Scientist: The target is an archaeal HNH endonuclease: MVPVNDGRSPAPIDRSVLERLRSQFLGSRMFQSAEIVTAGKLHLRVDLSDEYYPNEVSARLEIRWYRNDEFNVHYQEERQDSAWKCRWDRHPNVHNSRDHFHLPPTSSRSDAQNEQWPVDHRDVSRLVLNRIEERIEVLWEQQ

The starting design is a 75-residue minibinder: SLPKEVREELAKELVKAIPTTEKAEAEASKVVAILKAAGDGEEVQKALKTAKNIRQNHFGAIFLMNRKLRQAQAQ

What is the site like?

Colleague: One side has the target's helical Asp50, Glu51 and Tyr52, with loop residues Arg29, Met30, Tyr53 and Asn55. The other is a helical stretch bearing Asn130, Glu133, Glu134, Ile136, Glu137 and Trp140. All the structures and binding outcomes here are computed, not measured.

Scientist: With the starting design as the baseline, what does p.Lys68Gln do?

Colleague: Computed binding goes down. The mutation removes a positive charge from the binder's second helix, but neither version has a reliable placement on the target, so contacts cannot explain the drop.

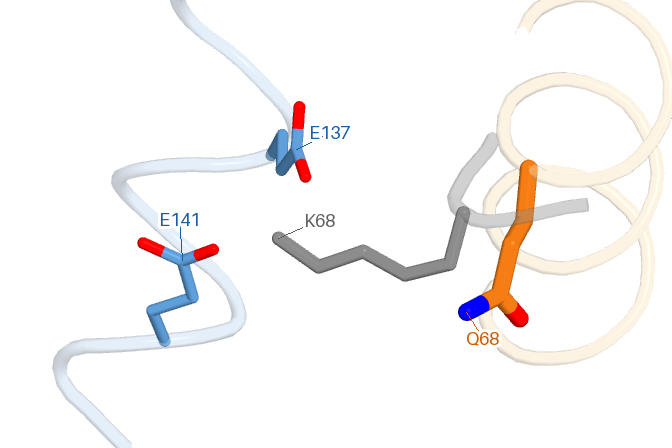
The p.Lys68Gln site with target Glu137 and Glu141; close-ups show the old side chain in gray, the new in orange and target residues in blue. Throughout, dashed lines are the polar contacts of just the one model drawn; the discussion ignores those that don't recur across predictions.

Scientist: What about p.Arg67Lys/p.Lys68His?

Colleague: The pair underperforms in silico. Binder position 67 stays positive, while its neighbor becomes a mostly neutral histidine. The binding arrangement remains uncertain, and this trial cannot separate the two effects.

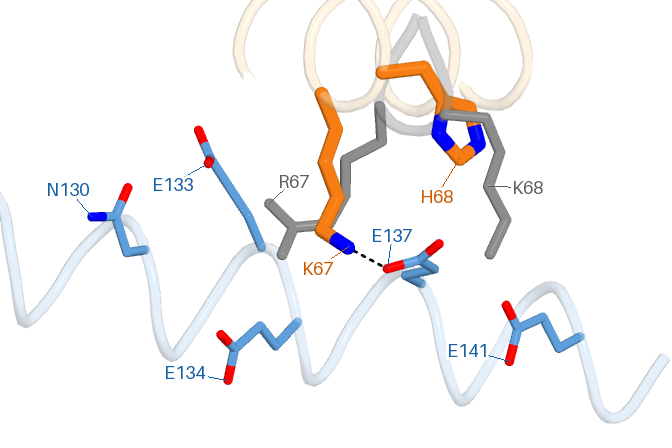
The p.Arg67Lys/p.Lys68His sites with target Asn130, Glu133, Glu134, Glu137 and Glu141.

Scientist: And p.Arg67Lys alone?

Colleague: It is predicted to bind more weakly, so the start remains the baseline. Lysine keeps the charge but lacks arginine's broad hydrogen-bonding group. Without a dependable structure, it is unclear whether that is the cause.

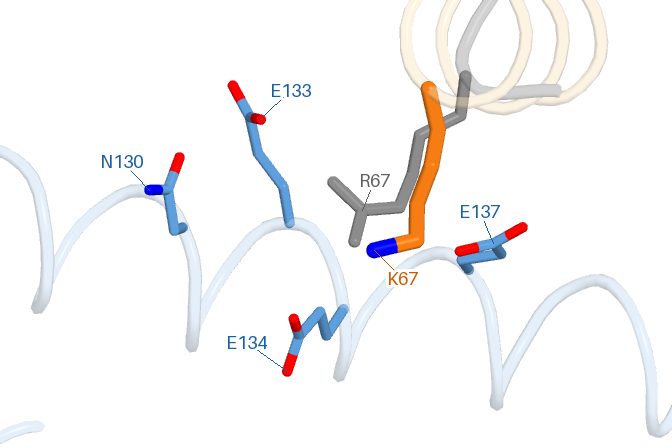
Binder p.Arg67Lys beside target Asn130, Glu133, Glu134 and Glu137.

Scientist: How does p.Arg55Lys fare?

Colleague: It outperforms the start in silico and becomes the baseline. The binder now has a credible placement, in which Lys55, on its second helix, forms a salt bridge with target Glu51. Both side chains are positive, so lysine's slimmer shape may suit the spot, though there are no trustworthy arginine contacts to compare.

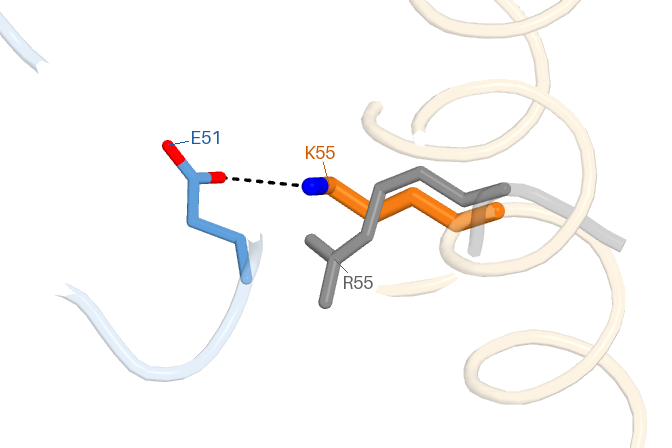
Binder p.Arg55Lys beside target Glu51.

Scientist: What happens with p.Phe59Val, a helical turn along?

Colleague: Computed binding falls, and phenylalanine stays. Either side chain rests against target Glu51 and Tyr52, but valine offers less surface, which may matter in this background. Elsewhere, binder Arg67 gains a hydrogen bond to target Asn130 and a salt bridge to Glu134, and binder Glu25 no longer sits near the like-charged target Glu51. Those changes look favorable, so they do not explain the loss.

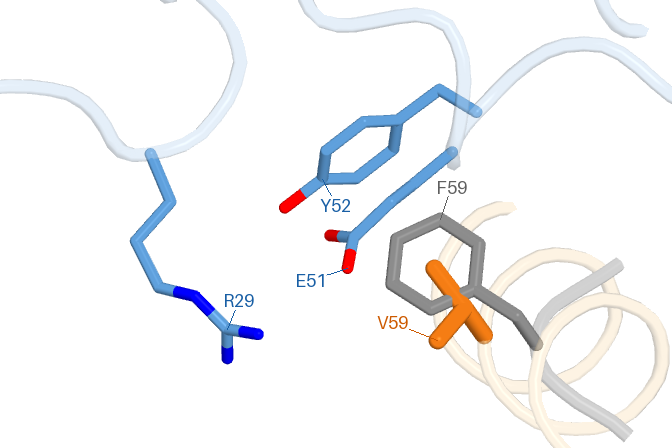
The p.Phe59Val site with target Arg29, Glu51 and Tyr52.

Scientist: And p.Gly60Val, next door?

Colleague: Computed binding goes up sharply, and this becomes the baseline. Glycine only grazes target Trp140, whereas valine packs against it, plausibly filling a gap beside the ring with nonpolar surface. Binder Gln56 gains hydrogen bonds to the backbone of target Asp50 and Glu51, and binder Arg67 gains one to target Asn130. Binder Glu25 also loses its unfavorable closeness to target Glu51. In exchange, binder Phe63 and Leu64 give up packing against target Glu137 and Trp140, respectively.

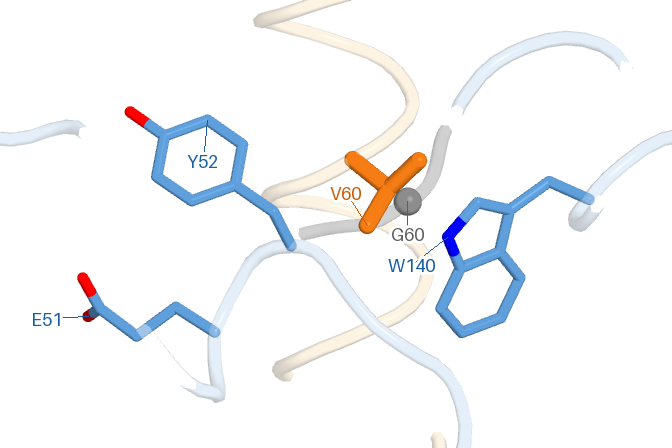
Binder p.Gly60Val with target Glu51, Tyr52 and Trp140.

Scientist: What does p.Val60Leu/p.Arg67Asp do?

Colleague: It underperforms badly in silico and has no reliable placement. In the baseline, binder Val60 meets target Trp140, while binder Arg67 hydrogen-bonds to target Asn130 and forms salt bridges with Glu133, Glu134 and Glu137. Aspartate could be repelled by those acids, and leucine could crowd the tryptophan. Either or both may be responsible.

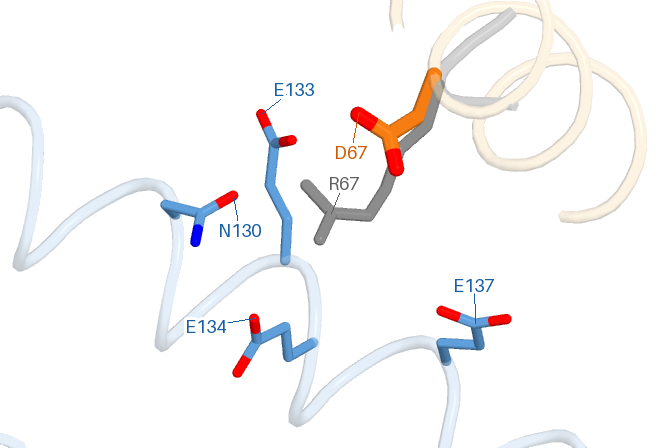
The p.Arg67Asp site with target Asn130, Glu133, Glu134 and Glu137, with the variant laid onto the earlier design's pose.

Scientist: How about p.Gln71Lys?

Colleague: Computed binding is about the same, so the baseline stands. Near the end of the binder's second helix, glutamine has no persistent partner, while lysine forms a salt bridge with target Glu137. Such a bridge may barely repay the cost of drawing its charges away from water.

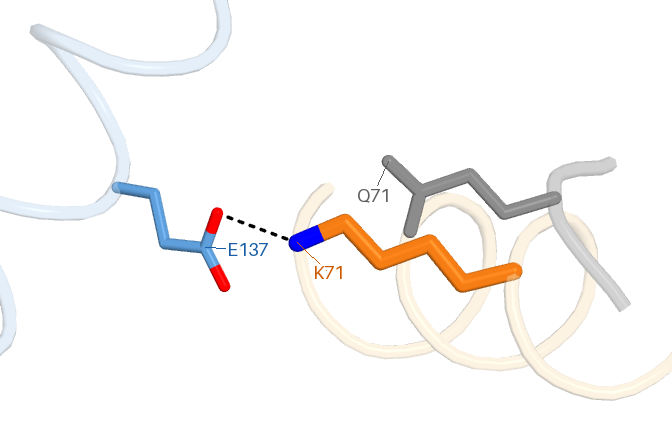
Binder p.Gln71Lys beside target Glu137.

Scientist: And p.Val60Trp?

Colleague: That variant is predicted to bind far more weakly. Valine's packing against target Trp140 gives way to a complex with no well-defined arrangement. Since glycine also does much worse than valine, I infer that this spot needs some bulk but has limited room.

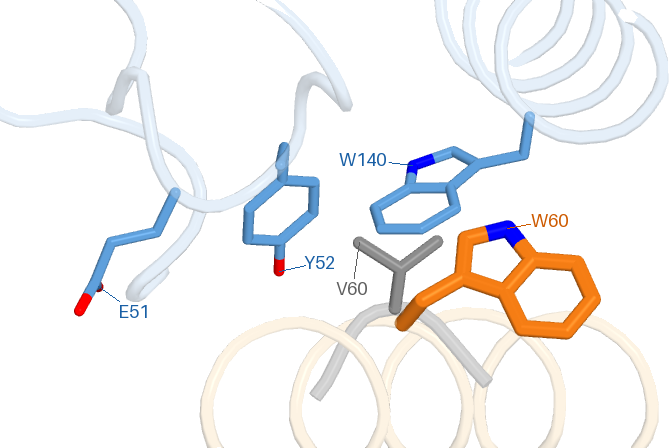
The p.Val60Trp site with target Glu51, Tyr52 and Trp140.

Scientist: What does p.Phe59Val do on the present baseline?

Colleague: Here computed binding goes up, and the mutation is carried forward. Phenylalanine lies against target Arg29, Glu51 and Tyr52. Valine keeps the latter two, and target Arg29 now forms a salt bridge with Glu25 on the binder's first helix. Binder Gln56 loses its hydrogen bond to target Asp50, and binder Arg67 its bridge to target Glu134.

Only binder Val60 distinguishes this background from the one where the same mutation underperforms. Perhaps, with Val60 supplying packing, the large ring becomes dispensable and obstructs a useful charge pair.

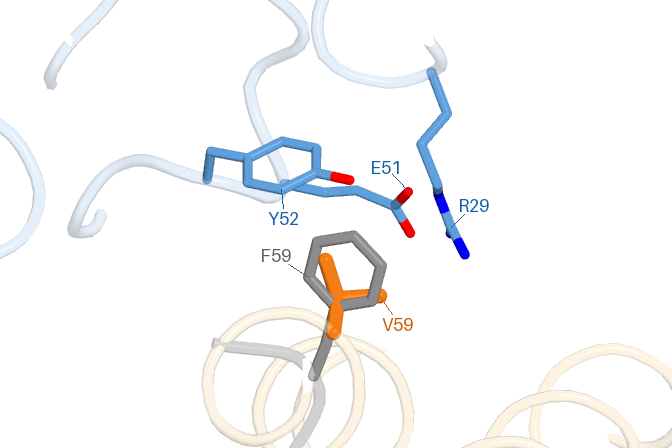
Binder p.Phe59Val beside target Arg29, Glu51 and Tyr52.

Scientist: What about p.Ile34Leu?

Colleague: It comes out level in silico and is not kept. This exchanges similar hydrophobic residues on the binder's first helix, and neither makes lasting contact with the target.

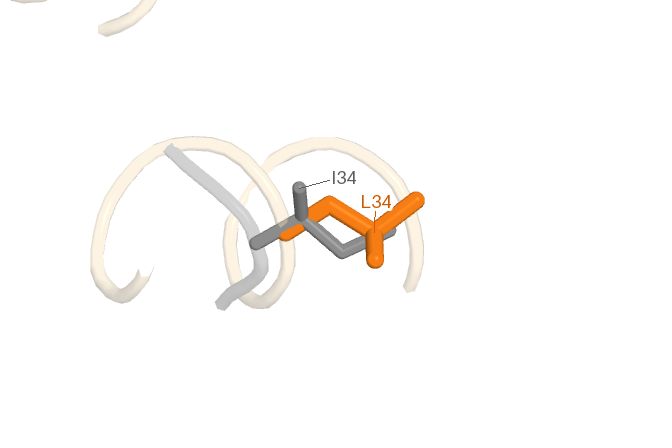
The p.Ile34Leu site, with no target residue close enough to draw.

Scientist: How does p.Phe63Arg compare?

Colleague: Computed binding drops steeply. Phenylalanine, on the binder's second helix, nestles against target Tyr52, Glu133 and Ile136, spanning both sides of the site. Arginine instead forms salt bridges with target Glu133 and Glu137, and the binder sits differently. Charge pairing apparently cannot replace the ring's packing here.

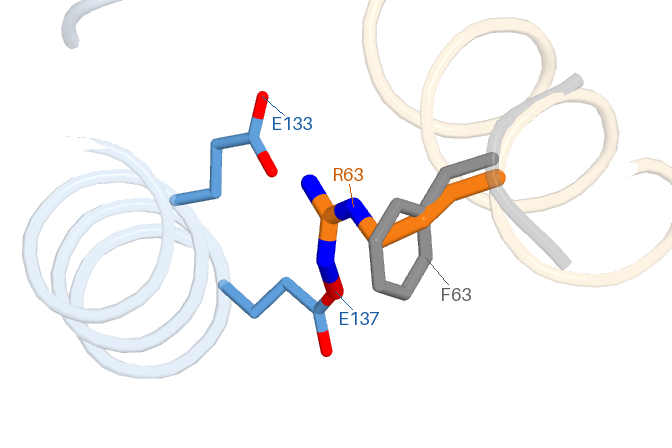
The p.Phe63Arg site with target Glu133 and Glu137, with the old binder laid onto the new pose.

Scientist: And p.Lys55Tyr/p.Val59Glu?

Colleague: The prediction is much weaker binding, with no convincing placement. Baseline Lys55 pairs with target Glu51, despite lying near the positive target Arg29, and baseline Val59 packs against target Glu51 and Tyr52. Tyrosine cannot make that salt bridge, and glutamate would put an acid beside an acid. Both are plausible costs, but the trial isolates neither.

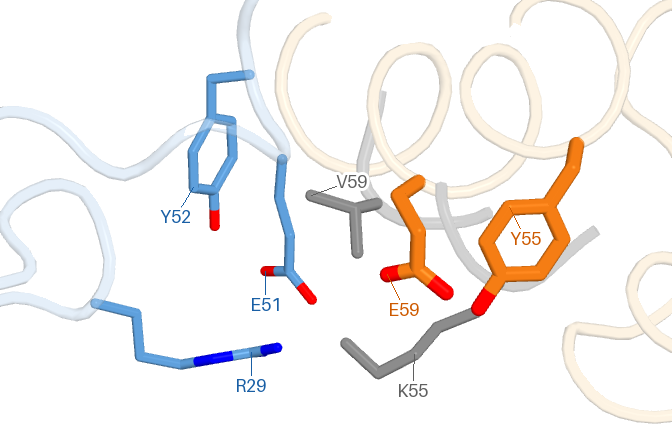
The p.Lys55Tyr/p.Val59Glu sites with target Arg29, Glu51 and Tyr52.

Scientist: What comes of p.Ser29Ala/p.Gln71Arg?

Colleague: The pair is predicted to bind more tightly and becomes the baseline. Binder Gln71 only brushes target Glu137, whereas Arg71 forms a salt bridge with it. Binder position 29 has no stable target contact either way, and binder Gln56 loses its packing against target Trp140. The bridge may help, although lysine makes one there without benefit. Alanine might also steady the binder's first helix, so neither mutation gets sole credit.

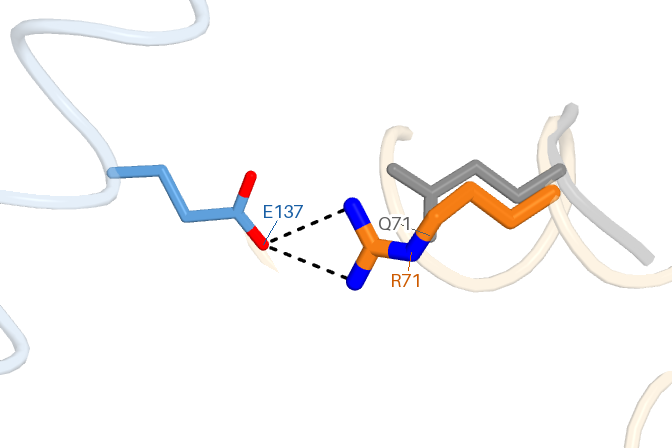
Binder p.Gln71Arg beside target Glu137.

Scientist: What about p.Arg67Glu?

Colleague: It underperforms by a wide margin in silico. Arginine packs against target Glu133 and Glu137 and forms salt bridges with both, while the glutamate variant cannot be placed reliably. Repulsion from that acidic patch is the likely reason, which also fits the variant carrying aspartate here.

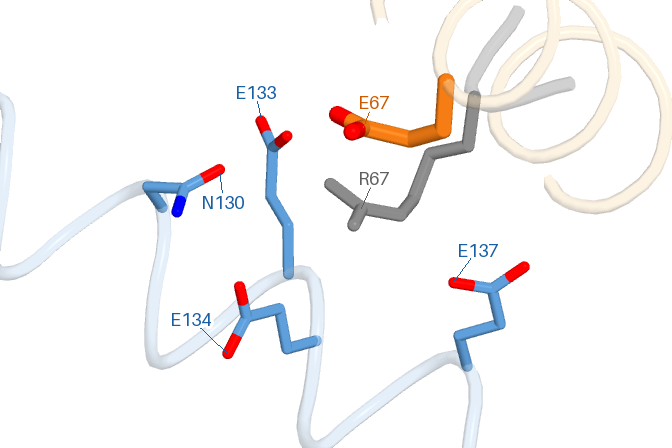
The p.Arg67Glu site with target Asn130, Glu133, Glu134 and Glu137, with the variant laid onto the earlier design's pose.

Scientist: How does p.Glu25Asp/p.Leu64Met do?

Colleague: Predicted binding is essentially unchanged, and neither mutation is kept. Binder Asp25 preserves the salt bridge to target Arg29. Binder Met64 retains leucine's packing against target Glu137 and also reaches Trp140. Binder Gln56 and Phe63 gain packing against target Trp140 and Glu137, respectively, but the added contact brings no evident advantage.

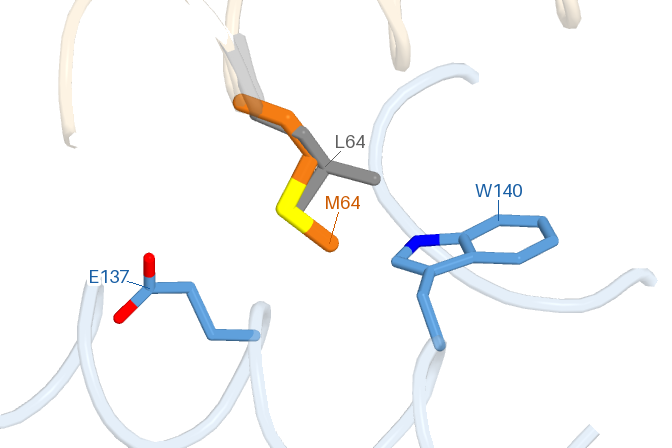
Binder p.Leu64Met with target Glu137 and Trp140.

Scientist: And p.Arg67Leu?

Colleague: It roughly matches the baseline in silico, so arginine stays. Leucine loses the salt bridges to target Glu133 and Glu137 but still packs against both. Positive charge thus seems optional here, and lysine's poorer showing in the starting design suggests it is not sufficient either. Packing well without bringing a negative charge may be what counts.

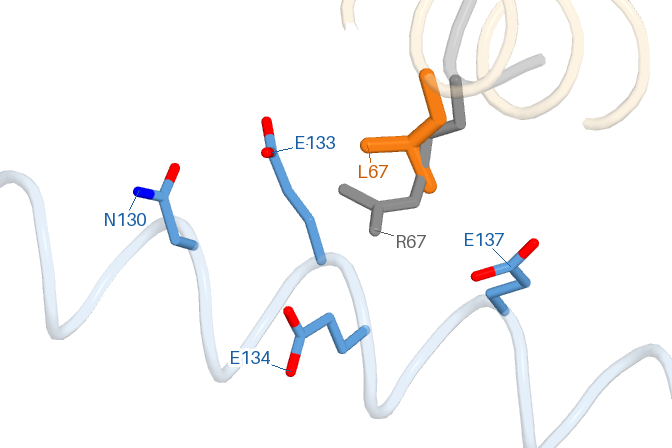
Binder p.Arg67Leu beside target Asn130, Glu133, Glu134 and Glu137.

Scientist: What does p.Val59Ala do?

Colleague: Computed binding goes down, so valine stays. Alanine still touches target Glu51 but no longer packs against Tyr52. Binder Phe63 gains contact with target Met30 and binder Arg67 bridges to target Glu134, while binder Arg71 loses its bridge to target Glu137. Alanine is probably too small to cover the tyrosine.

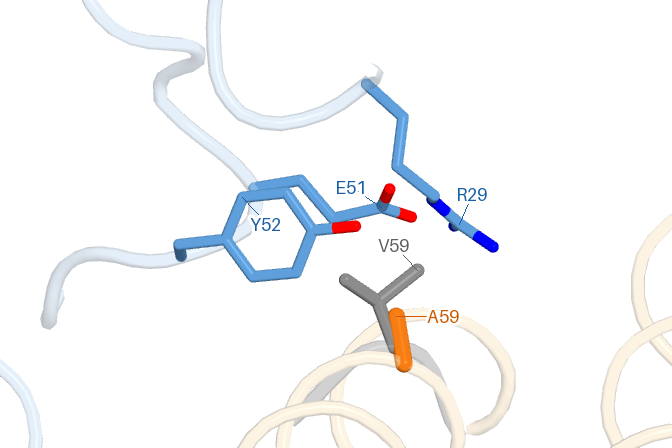
The p.Val59Ala site with target Arg29, Glu51 and Tyr52.

Scientist: Which design is best overall?

Colleague: The one carrying p.Ser29Ala/p.Arg55Lys/p.Phe59Val/p.Gly60Val/p.Gln71Arg. It far outperforms the start in silico, and its interface is predicted with confidence. Its sequence is: SLPKEVREELAKELVKAIPTTEKAEAEAAKVVAILKAAGDGEEVQKALKTAKNIKQNHVVAIFLMNRKLRRAQAQ

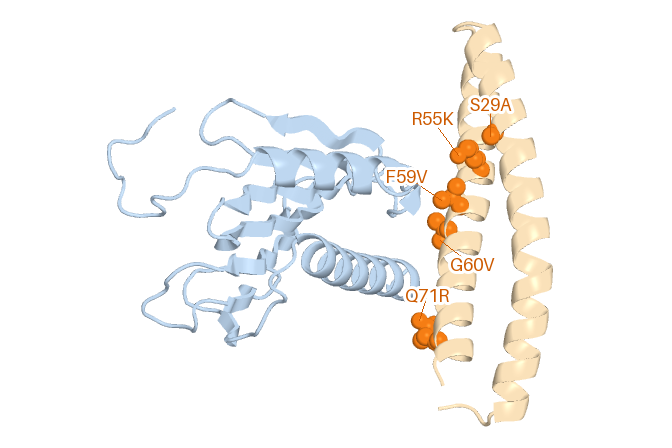
The whole final complex, with the target pale blue, the binder pale orange and side chains that differ from the start as orange spheres.

Scientist: So what does this target want from a binder?

Colleague: The predictions favor a helix with a closely fitted hydrophobic center. Binder Phe63 lies against target Tyr52 and Ile136, binder Val60 against target Trp140, and binder Val59 against target Glu51 and Tyr52. Valine beats phenylalanine at 59 only with Val60 in place.

Polar contacts surround that center. At one end, binder Lys55 pairs with target Glu51, binder Gln56 hydrogen-bonds to the backbone of target Glu51 and Tyr53, and an acid at binder position 25 meets target Arg29. At the other, binder Leu64 packs against target Glu137, and binder Arg67, Arg70 and Arg71 pair with the patch formed by target Glu133 and Glu137, though leucine serves about as well at 67. Binder Gln56 and Arg70 are never varied, so their importance rests on modelled contacts alone.

In the binder, the predictions argue against an acid at 67, arginine at 63, glycine or tryptophan at 60, alanine at 59, and tyrosine at 55 combined with glutamate at 59. They favor getting the size of the central side chains to fit, since extra salt bridges alone do not reliably raise computed binding.